Nanobody mutations against Campylobacter acyl carrier protein

The starting design was a 124-residue nanobody that had no reliably modelled position on its target, an acyl carrier protein from Campylobacter. All structures and effects described here came from computation, not from experiment.

Target sequence: MQQIKQFFKNIGREDLDENSQNLLSSGLIDSLDIMAFIAEVQKHYKKPFLLGGGGGVEPNDFENFENIKKLIERVML

Starting nanobody sequence: QVQLQESGGGLVQAGDSLRLSCAASGRDFSRAPMGWFRQAPGKEREFVAGITSNGDRTHYADFVKGRFTISRDNVKNTVYLQMNSLKPEDTAVYYCAALDIVDPKDKLIFVLYWGQGTQVTVSS

The two are predicted to dock like this:
């Protein structure tokens, strides 16, 4: 959770934390925030965050920090 | 077939300016955010700049420090990166990207489309 908070801090979203809910569905973050966040994740793990093709990421994956953690574990770890 | 085609790269001197263009075809990206990433030799691809579909919000990586400006022309389905005060550390392949939502079989997913890249080389 602290690492995810740091990723959002690195893109100027210090306002977000583990208690933030409905991030994408409420409009608190948008697709631009998602693009920037992905870049920070790739930078940290030093490998591609592969979103394209038949294994795409669902919008629900970005709704809260727990779902984001699971997404990173599924794709990066 | 969706294509993002970058152009405008080249070899320049430190302090020079370049303007990159990325023309999209095969899909209308007027409702999708677009952006630029870069990859220097031996490094991972990193975010440079992004712009919302209507252009009302932009976001820049910290290393940009006001030197680059992203813009878009939705009539031409094109995104631009104006790069000023270039430094040797800006040397990289610059990739255009678009993040779109597709609905295969009633399931919304994000798809990130990439261009093939354009080389920018800044000599000291």
């Amino acid at each position: 959770m602290q690492q995810i908070k740091q990723f959002f801090k690195n893109i100027g979203r210090e306002d977000l934390d583990e208690n933030s809910q409905n991030l994408l569905s409420s409009g608190l973050i948008d697709s631009l925030d998602i693009m920037a966040f992905i870049a920070e994740v790739q930078k940290h793990y030093k490998k591609p965050f592969l979103l394209g093709g038949g294994g795409g990421v669902e919008p629900n994956d970005f709704e809260n920090f727990e779902n984001i953690k699971k997404l990173i574990e599924r794709v990066m770890l | 077939q969706v294509q993002l085609q970058e152009s405008g790269g080249g070899l320049v001197q430190a302090g020079d300016s370049l303007r990159l263009s990325c023309a999209a075809s095969g899909r209308d990206f007027s409702r999708a955010p677009m952006g630029w990433f870069r990859q220097a030799p031996g490094k991972e691809r990193e975010f440079v700049a992004g712009i919302t579909s209507n252009g009302d919000r932009t976001h820049y990586a910290d290393f940009v420090k006001g030197r680059f400006t992203i813009s878009r022309d939705n009539v031409k389905n094109t995104v631009y990166l104006q790069m000023n005060s270039l430094k040797p550390e800006d040397t990289a392949v610059y990739y255009c990207a678009a993040l779109d939502i597709v609905d295969p079989k009633d399931k919304l997913i994000f798809v990130l489309y990439w261009g093939q890249g354009t080389q920018v080389t800044v000599s000291s």

Residues were numbered sequentially along each chain, not by an antibody scheme. Each candidate was made from the best design so far, the baseline, and compared with it.

Candidate 1. Gly50→Arg and Arg57→Glu were combined in CDR2, where neither original residue had contacts that could be assigned. The substitutions were predicted to reduce affinity for the target. The nanobody still lacked a dependable pose, so neither mutation could be singled out, and both were dropped.

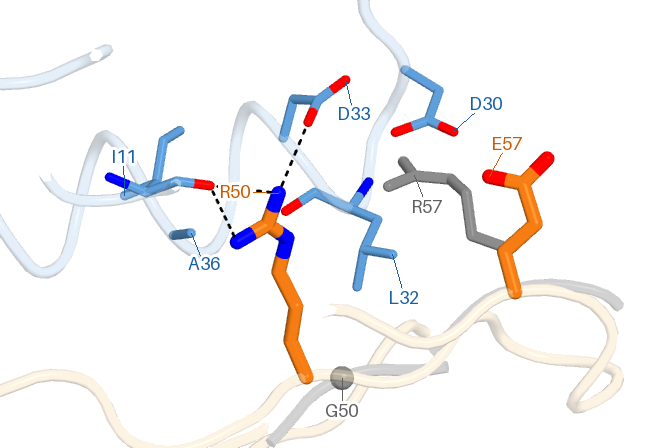
Gly50→Arg and Arg57→Glu with target Ile11, Asp30, Leu32, Asp33 and Ala36, showing old side chains in gray, new ones in orange and target residues in blue. Each close-up shows one of several predicted models, with close polar atoms joined by dashes; the text follows the consensus of the predictions, so the two can differ.

Candidate 2. Leu99→Arg put a positive charge in place of a hydrophobic CDR3 residue with no established partner. Owing to this mutation, the complex was predicted to weaken. The placement remained too uncertain to show why, and Leu99 stayed.

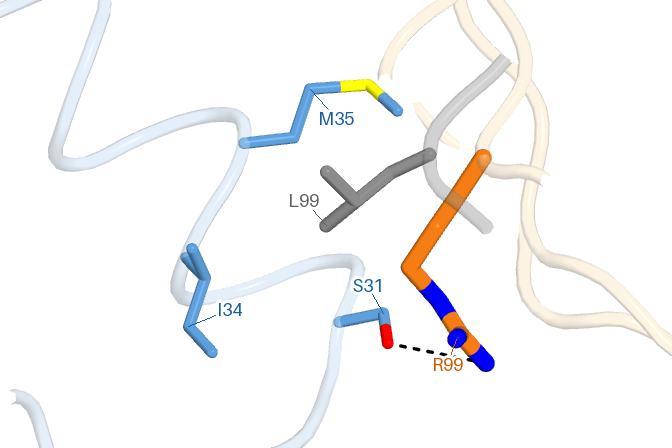
Leu99→Arg with target Ser31, Ile34 and Met35.

Candidate 3. Leu108→Phe introduced an aromatic ring in CDR3, where the leucine's contacts were unknown. The predicted binding outlook was neutral. No clear pose emerged, and the baseline was unchanged.

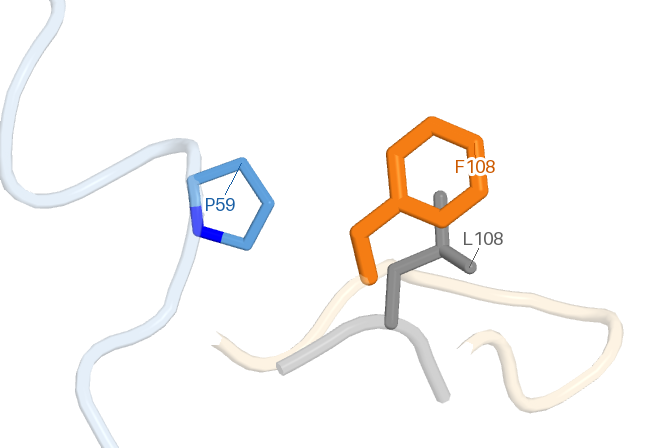
Leu108→Phe with target Pro59.

Candidate 4. Pro33→Arg in CDR1 and Leu99→Tyr in CDR3 enlarged two residues that had no defined contacts. The substitutions were predicted to lower affinity. With the pose still unsettled, the loss had no structural explanation, and neither was kept.

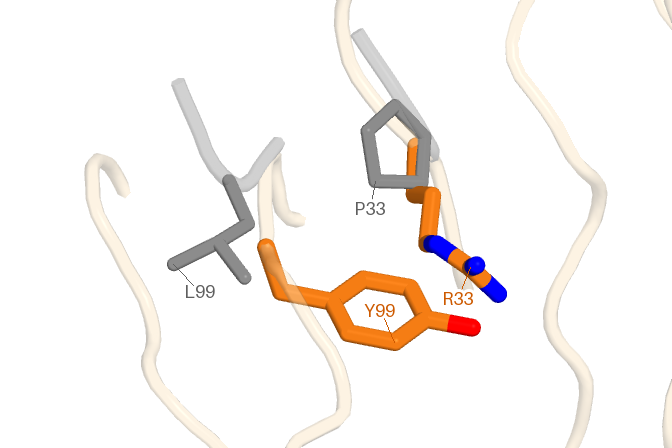
Pro33→Arg and Leu99→Tyr, with the old binder laid onto the new pose and no target residue near enough to draw.

Candidate 5. Lys107→Arg exchanged one positive side chain for another at a CDR3 position with no known partner. With this mutation, the complex was expected to hold about as before. The pose stayed uncertain, and lysine was retained.

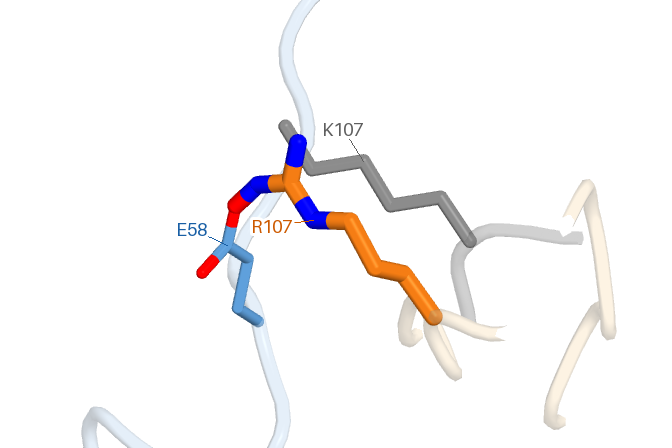
Lys107→Arg with target Glu58.

Candidate 6. Pro33→Ala replaced the CDR1 proline, still without assigned contacts, with a small residue. The predicted binding outlook was positive, and this became the baseline. The nanobody now took a credible pose, with Ala33 lying against target Ser31 and Leu32 and making a backbone hydrogen bond to Ser31. Removing the proline ring may have let the backbone approach this helix. Arginine had removed it too, but was much bulkier and had come with a second mutation.

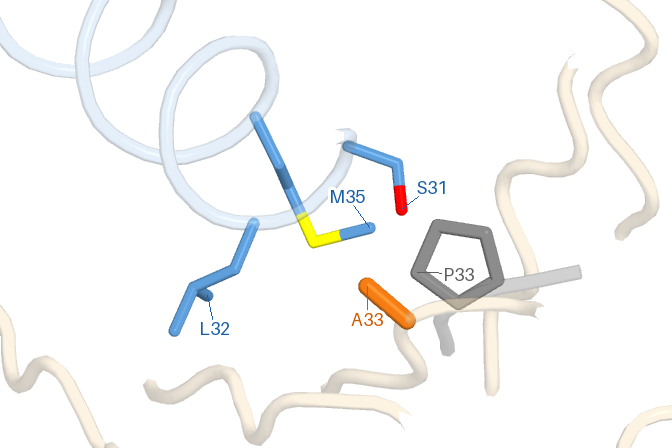
Pro33→Ala with target Ser31, Leu32 and Met35.

Candidate 7. Leu108→Glu and Leu112→Tyr changed CDR3 leucines that rested on target Pro59 and Leu51, respectively. The substitutions were predicted to enhance affinity, and both were carried forward. Glu108 stayed on Pro59, while Tyr112 kept Leu51 and also reached target Met35. The larger ring plausibly covered more hydrophobic surface, although neither mutation was tested alone.

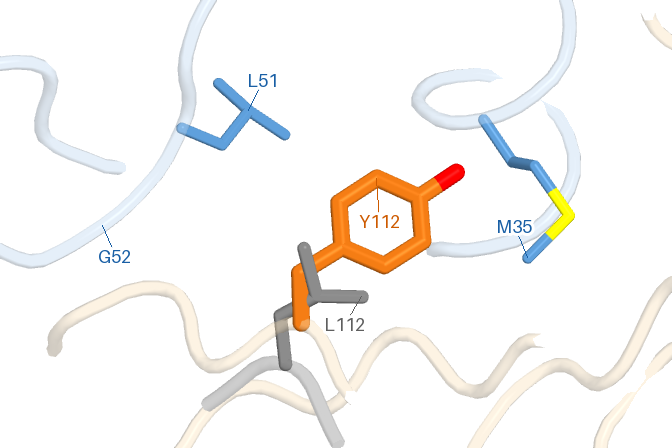
Leu112→Tyr with target Met35, Leu51 and Gly52.

Candidate 8. Gly35→Pro in CDR1 and Ile51→Arg in CDR2 altered residues that only grazed target Met35 and Leu32, respectively. Owing to the pair, the complex was predicted to weaken, and the baseline stood. Pro35 packed against Met35, Arg51 remained marginal, and framework Arg45 gained a backbone hydrogen bond to target Gln42. Nanobody Phe47 moved from Met35 to Leu32 and Ala36, while Ala33 lost its packing on Ser31 and Thr52 lost Leu32. This rearrangement may have cost more than it added.

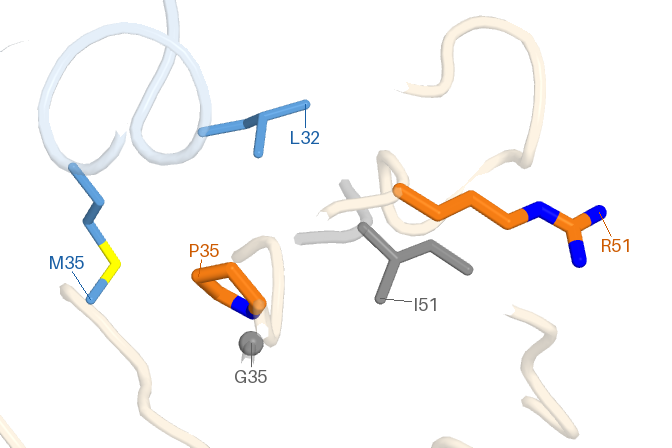
Gly35→Pro and Ile51→Arg with target Leu32 and Met35.

Candidate 9. Ala98→Leu enlarged a CDR3 residue at the fringe of target Met35. The computed binding outlook was favorable, and Leu98 joined the baseline. It made hardly more contact than alanine had. Nanobody Arg31, however, gained a backbone hydrogen bond to target Ser31 as Leu99 came away from that serine, suggesting an indirect effect on how the loops sat.

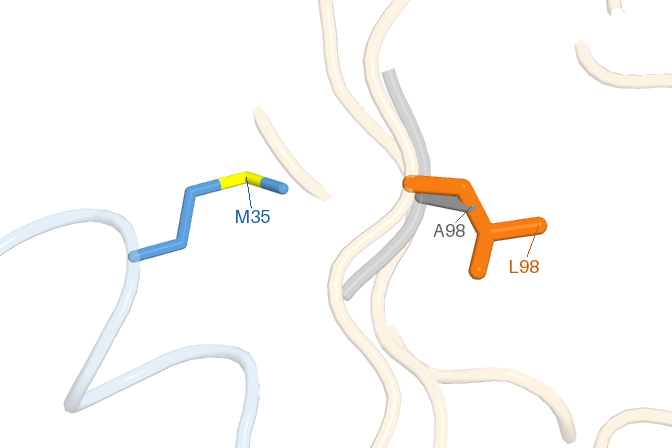
Ala98→Leu with target Met35.

Candidate 10. Gly50→Lys in CDR2 and Leu98→Phe in CDR3 enlarged residues that lightly brushed target Leu32 and Met35, respectively. The substitutions were predicted to reduce affinity sharply and were discarded. Lys50 formed salt bridges with target Asp30 and Asp33 and packed on Leu32, while Phe98 stayed peripheral. The pose shifted: nanobody Leu99 and Ile101 met Ser31, but the Arg31 hydrogen bond and Ala33 packing there were lost, as was the contact of Phe47 with Met35. The added bulk at either position may have displaced the nanobody, outweighing the charge pairing.

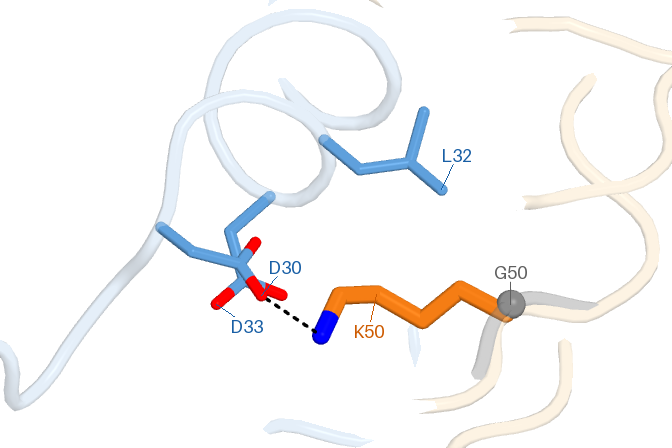
Gly50→Lys with target Asp30, Leu32 and Asp33, the old binder laid onto the new pose.

Candidate 11. Ile109→Arg placed a charge in CDR3 where isoleucine just skimmed target Pro59. The modelled complex remained about as stable as before, so the mutation was not adopted. Arginine was equally peripheral, which probably explained the indifference, though nanobody Leu99 regained contact with Ser31.

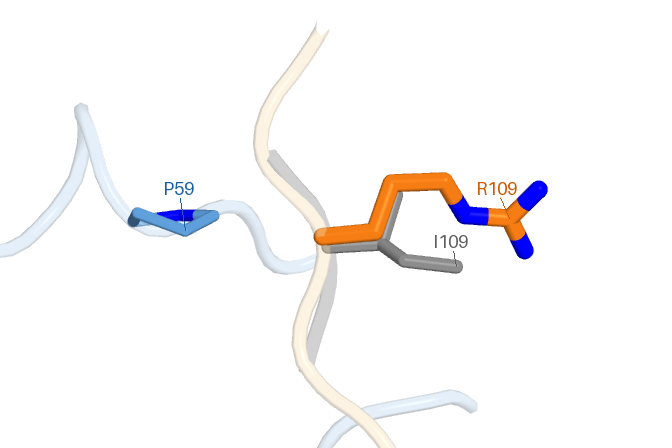
Ile109→Arg with target Pro59.

Candidate 12. Leu99→Val shortened the CDR3 side chain that lay against target Ile34, Met35 and Leu51. The predicted binding outlook was negative, and leucine was kept. Valine touched Ser31 and Met35 but reached neither Ile34 nor Leu51. Nanobody Tyr112 also lost Met35, although framework Phe37 picked up target Ala39. This hydrophobic patch seemed to suit leucine's length and shape, consistent with the earlier losses involving arginine and tyrosine.

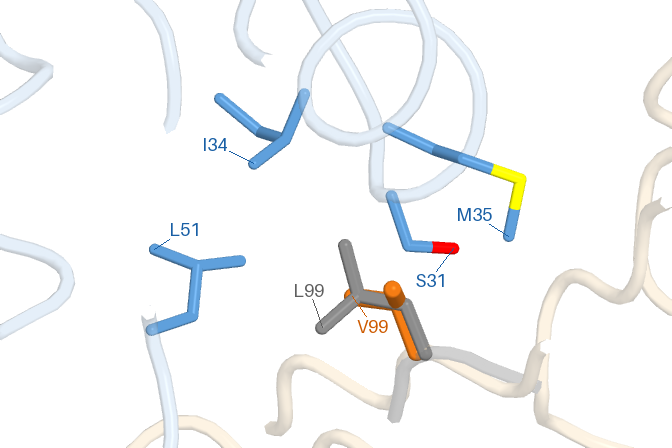
Leu99→Val with target Ser31, Ile34, Met35 and Leu51.

Candidate 13. Thr52→Asn in CDR2 and Ile101→Arg in CDR3 replaced residues packed against target Leu32 and Leu24, respectively. The substitutions were predicted to enhance affinity, and both entered the baseline. Asn52 kept Leu32, and Arg101 spanned Leu24 and Pro59, probably using its long aliphatic stem. Nanobody His59 gained target Ala36, and Phe110 formed a backbone-to-backbone hydrogen bond with target Val57, while Leu99 and Phe110 left Leu51. Closer pairing of CDR3 with the Val57 loop may have helped, but the mutations' contributions could not be separated.

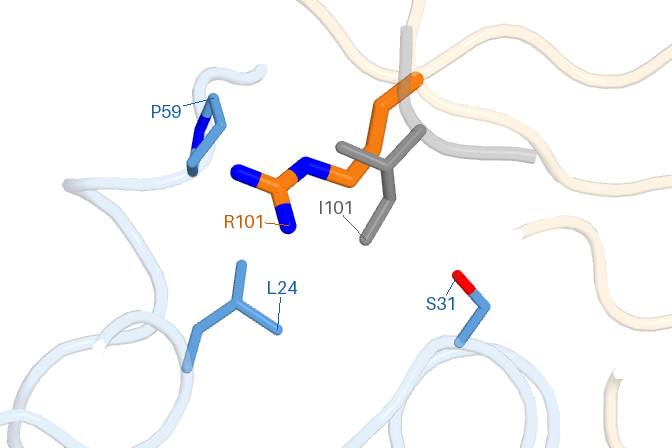
Ile101→Arg with target Leu24, Ser31 and Pro59.

Candidate 14. Asp28→Gly in CDR1 and Asn54→Pro in CDR2 changed residues that had no lasting contact with the target. With these mutations, the complex was predicted to hold much as before, and neither was kept. The new residues also stayed clear of the target, and the Arg31 hydrogen bond to target Ser31 disappeared without evident cost.

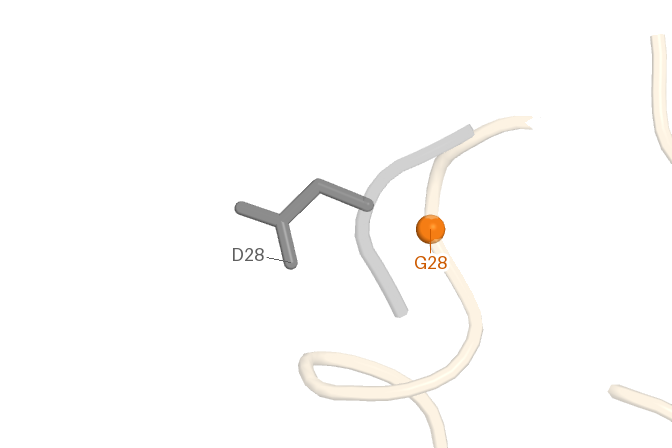
Asp28→Gly, with no target residue close enough to draw.

Candidate 15. Ile109→Arg was tried again, now that the CDR3 isoleucine rested on target Val57. The predicted binding outlook was neutral, and Ile109 remained. Arginine gave up Val57, touched target Gly56 and formed a salt bridge with Glu58. The new charge pair may simply have offset the lost hydrophobic contact.

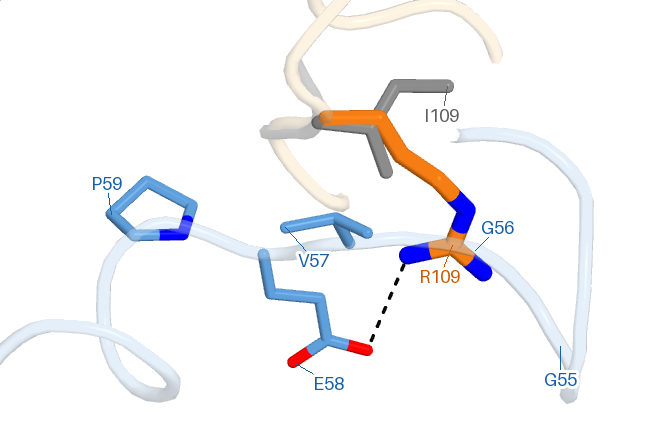
Ile109→Arg with the target stretch from Gly55 to Pro59.

Candidate 16. Ser53→Gly removed a CDR2 side chain that made no consistent target contact. The substitution was predicted to be neutral with respect to affinity and was not adopted. Glycine likewise stayed off the target, and loss of the Arg31 hydrogen bond to target Ser31 again made little difference.

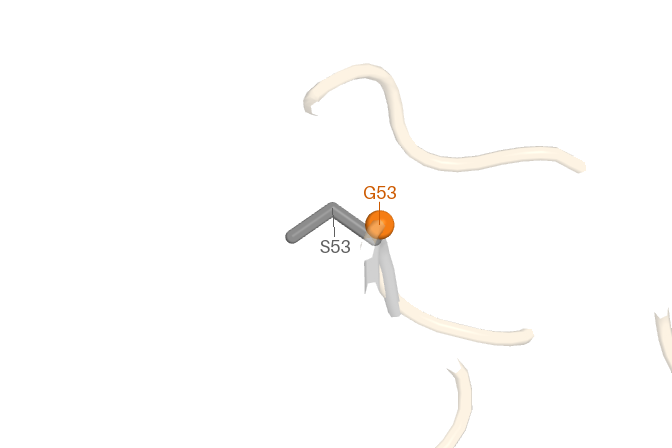
Ser53→Gly, with no target residue within drawing range.

The best design overall was candidate 13, carrying Pro33→Ala, Thr52→Asn, Ala98→Leu, Ile101→Arg, Leu108→Glu and Leu112→Tyr. Its predicted binding was far better than that of the start, with moderate confidence in the modelled interface.

Final nanobody sequence: QVQLQESGGGLVQAGDSLRLSCAASGRDFSRAAMGWFRQAPGKEREFVAGINSNGDRTHYADFVKGRFTISRDNVKNTVYLQMNSLKPEDTAVYYCALLDRVDPKDKEIFVYYWGQGTQVTVSS

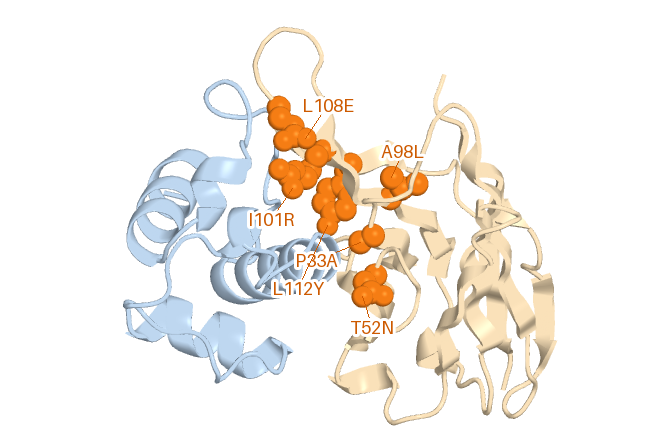
The whole final complex, with the target in pale blue, the binder in pale orange and side chains that differ from the start as orange spheres.

For this target, the predictions favored hydrophobic cover of the helix running from Ser31 to Ala39. Small Ala33 on the nanobody fitted against target Ser31 and Leu32, with Asn52 also on Leu32. Leu99 covered target Ile34 and Met35, and aromatic Phe37, Phe47 and Tyr112 gathered around Met35, with Tyr112 extending to Leu51. Leu98 appeared to help indirectly.

CDR3 also engaged a neighboring patch. Phe110 lay across target Leu24, Ile34 and Val57 through Pro59, pairing its backbone with Val57, while long Arg101 bridged Leu24 and Pro59. Positive side chains met the target's acidic residues, Arg57 pairing with Asp30 and Asp33 despite nearby target Arg13, and Lys107 with Glu58.

The predictions argued against proline at nanobody position 33 and against shortening or charging Leu99. They also disfavored the combinations that put a long basic residue at 50, or proline at 35 with arginine at 51. Changes at 28, 53, 54 and 109 offered nothing, and added salt bridges brought no predicted gain when existing packing was given up.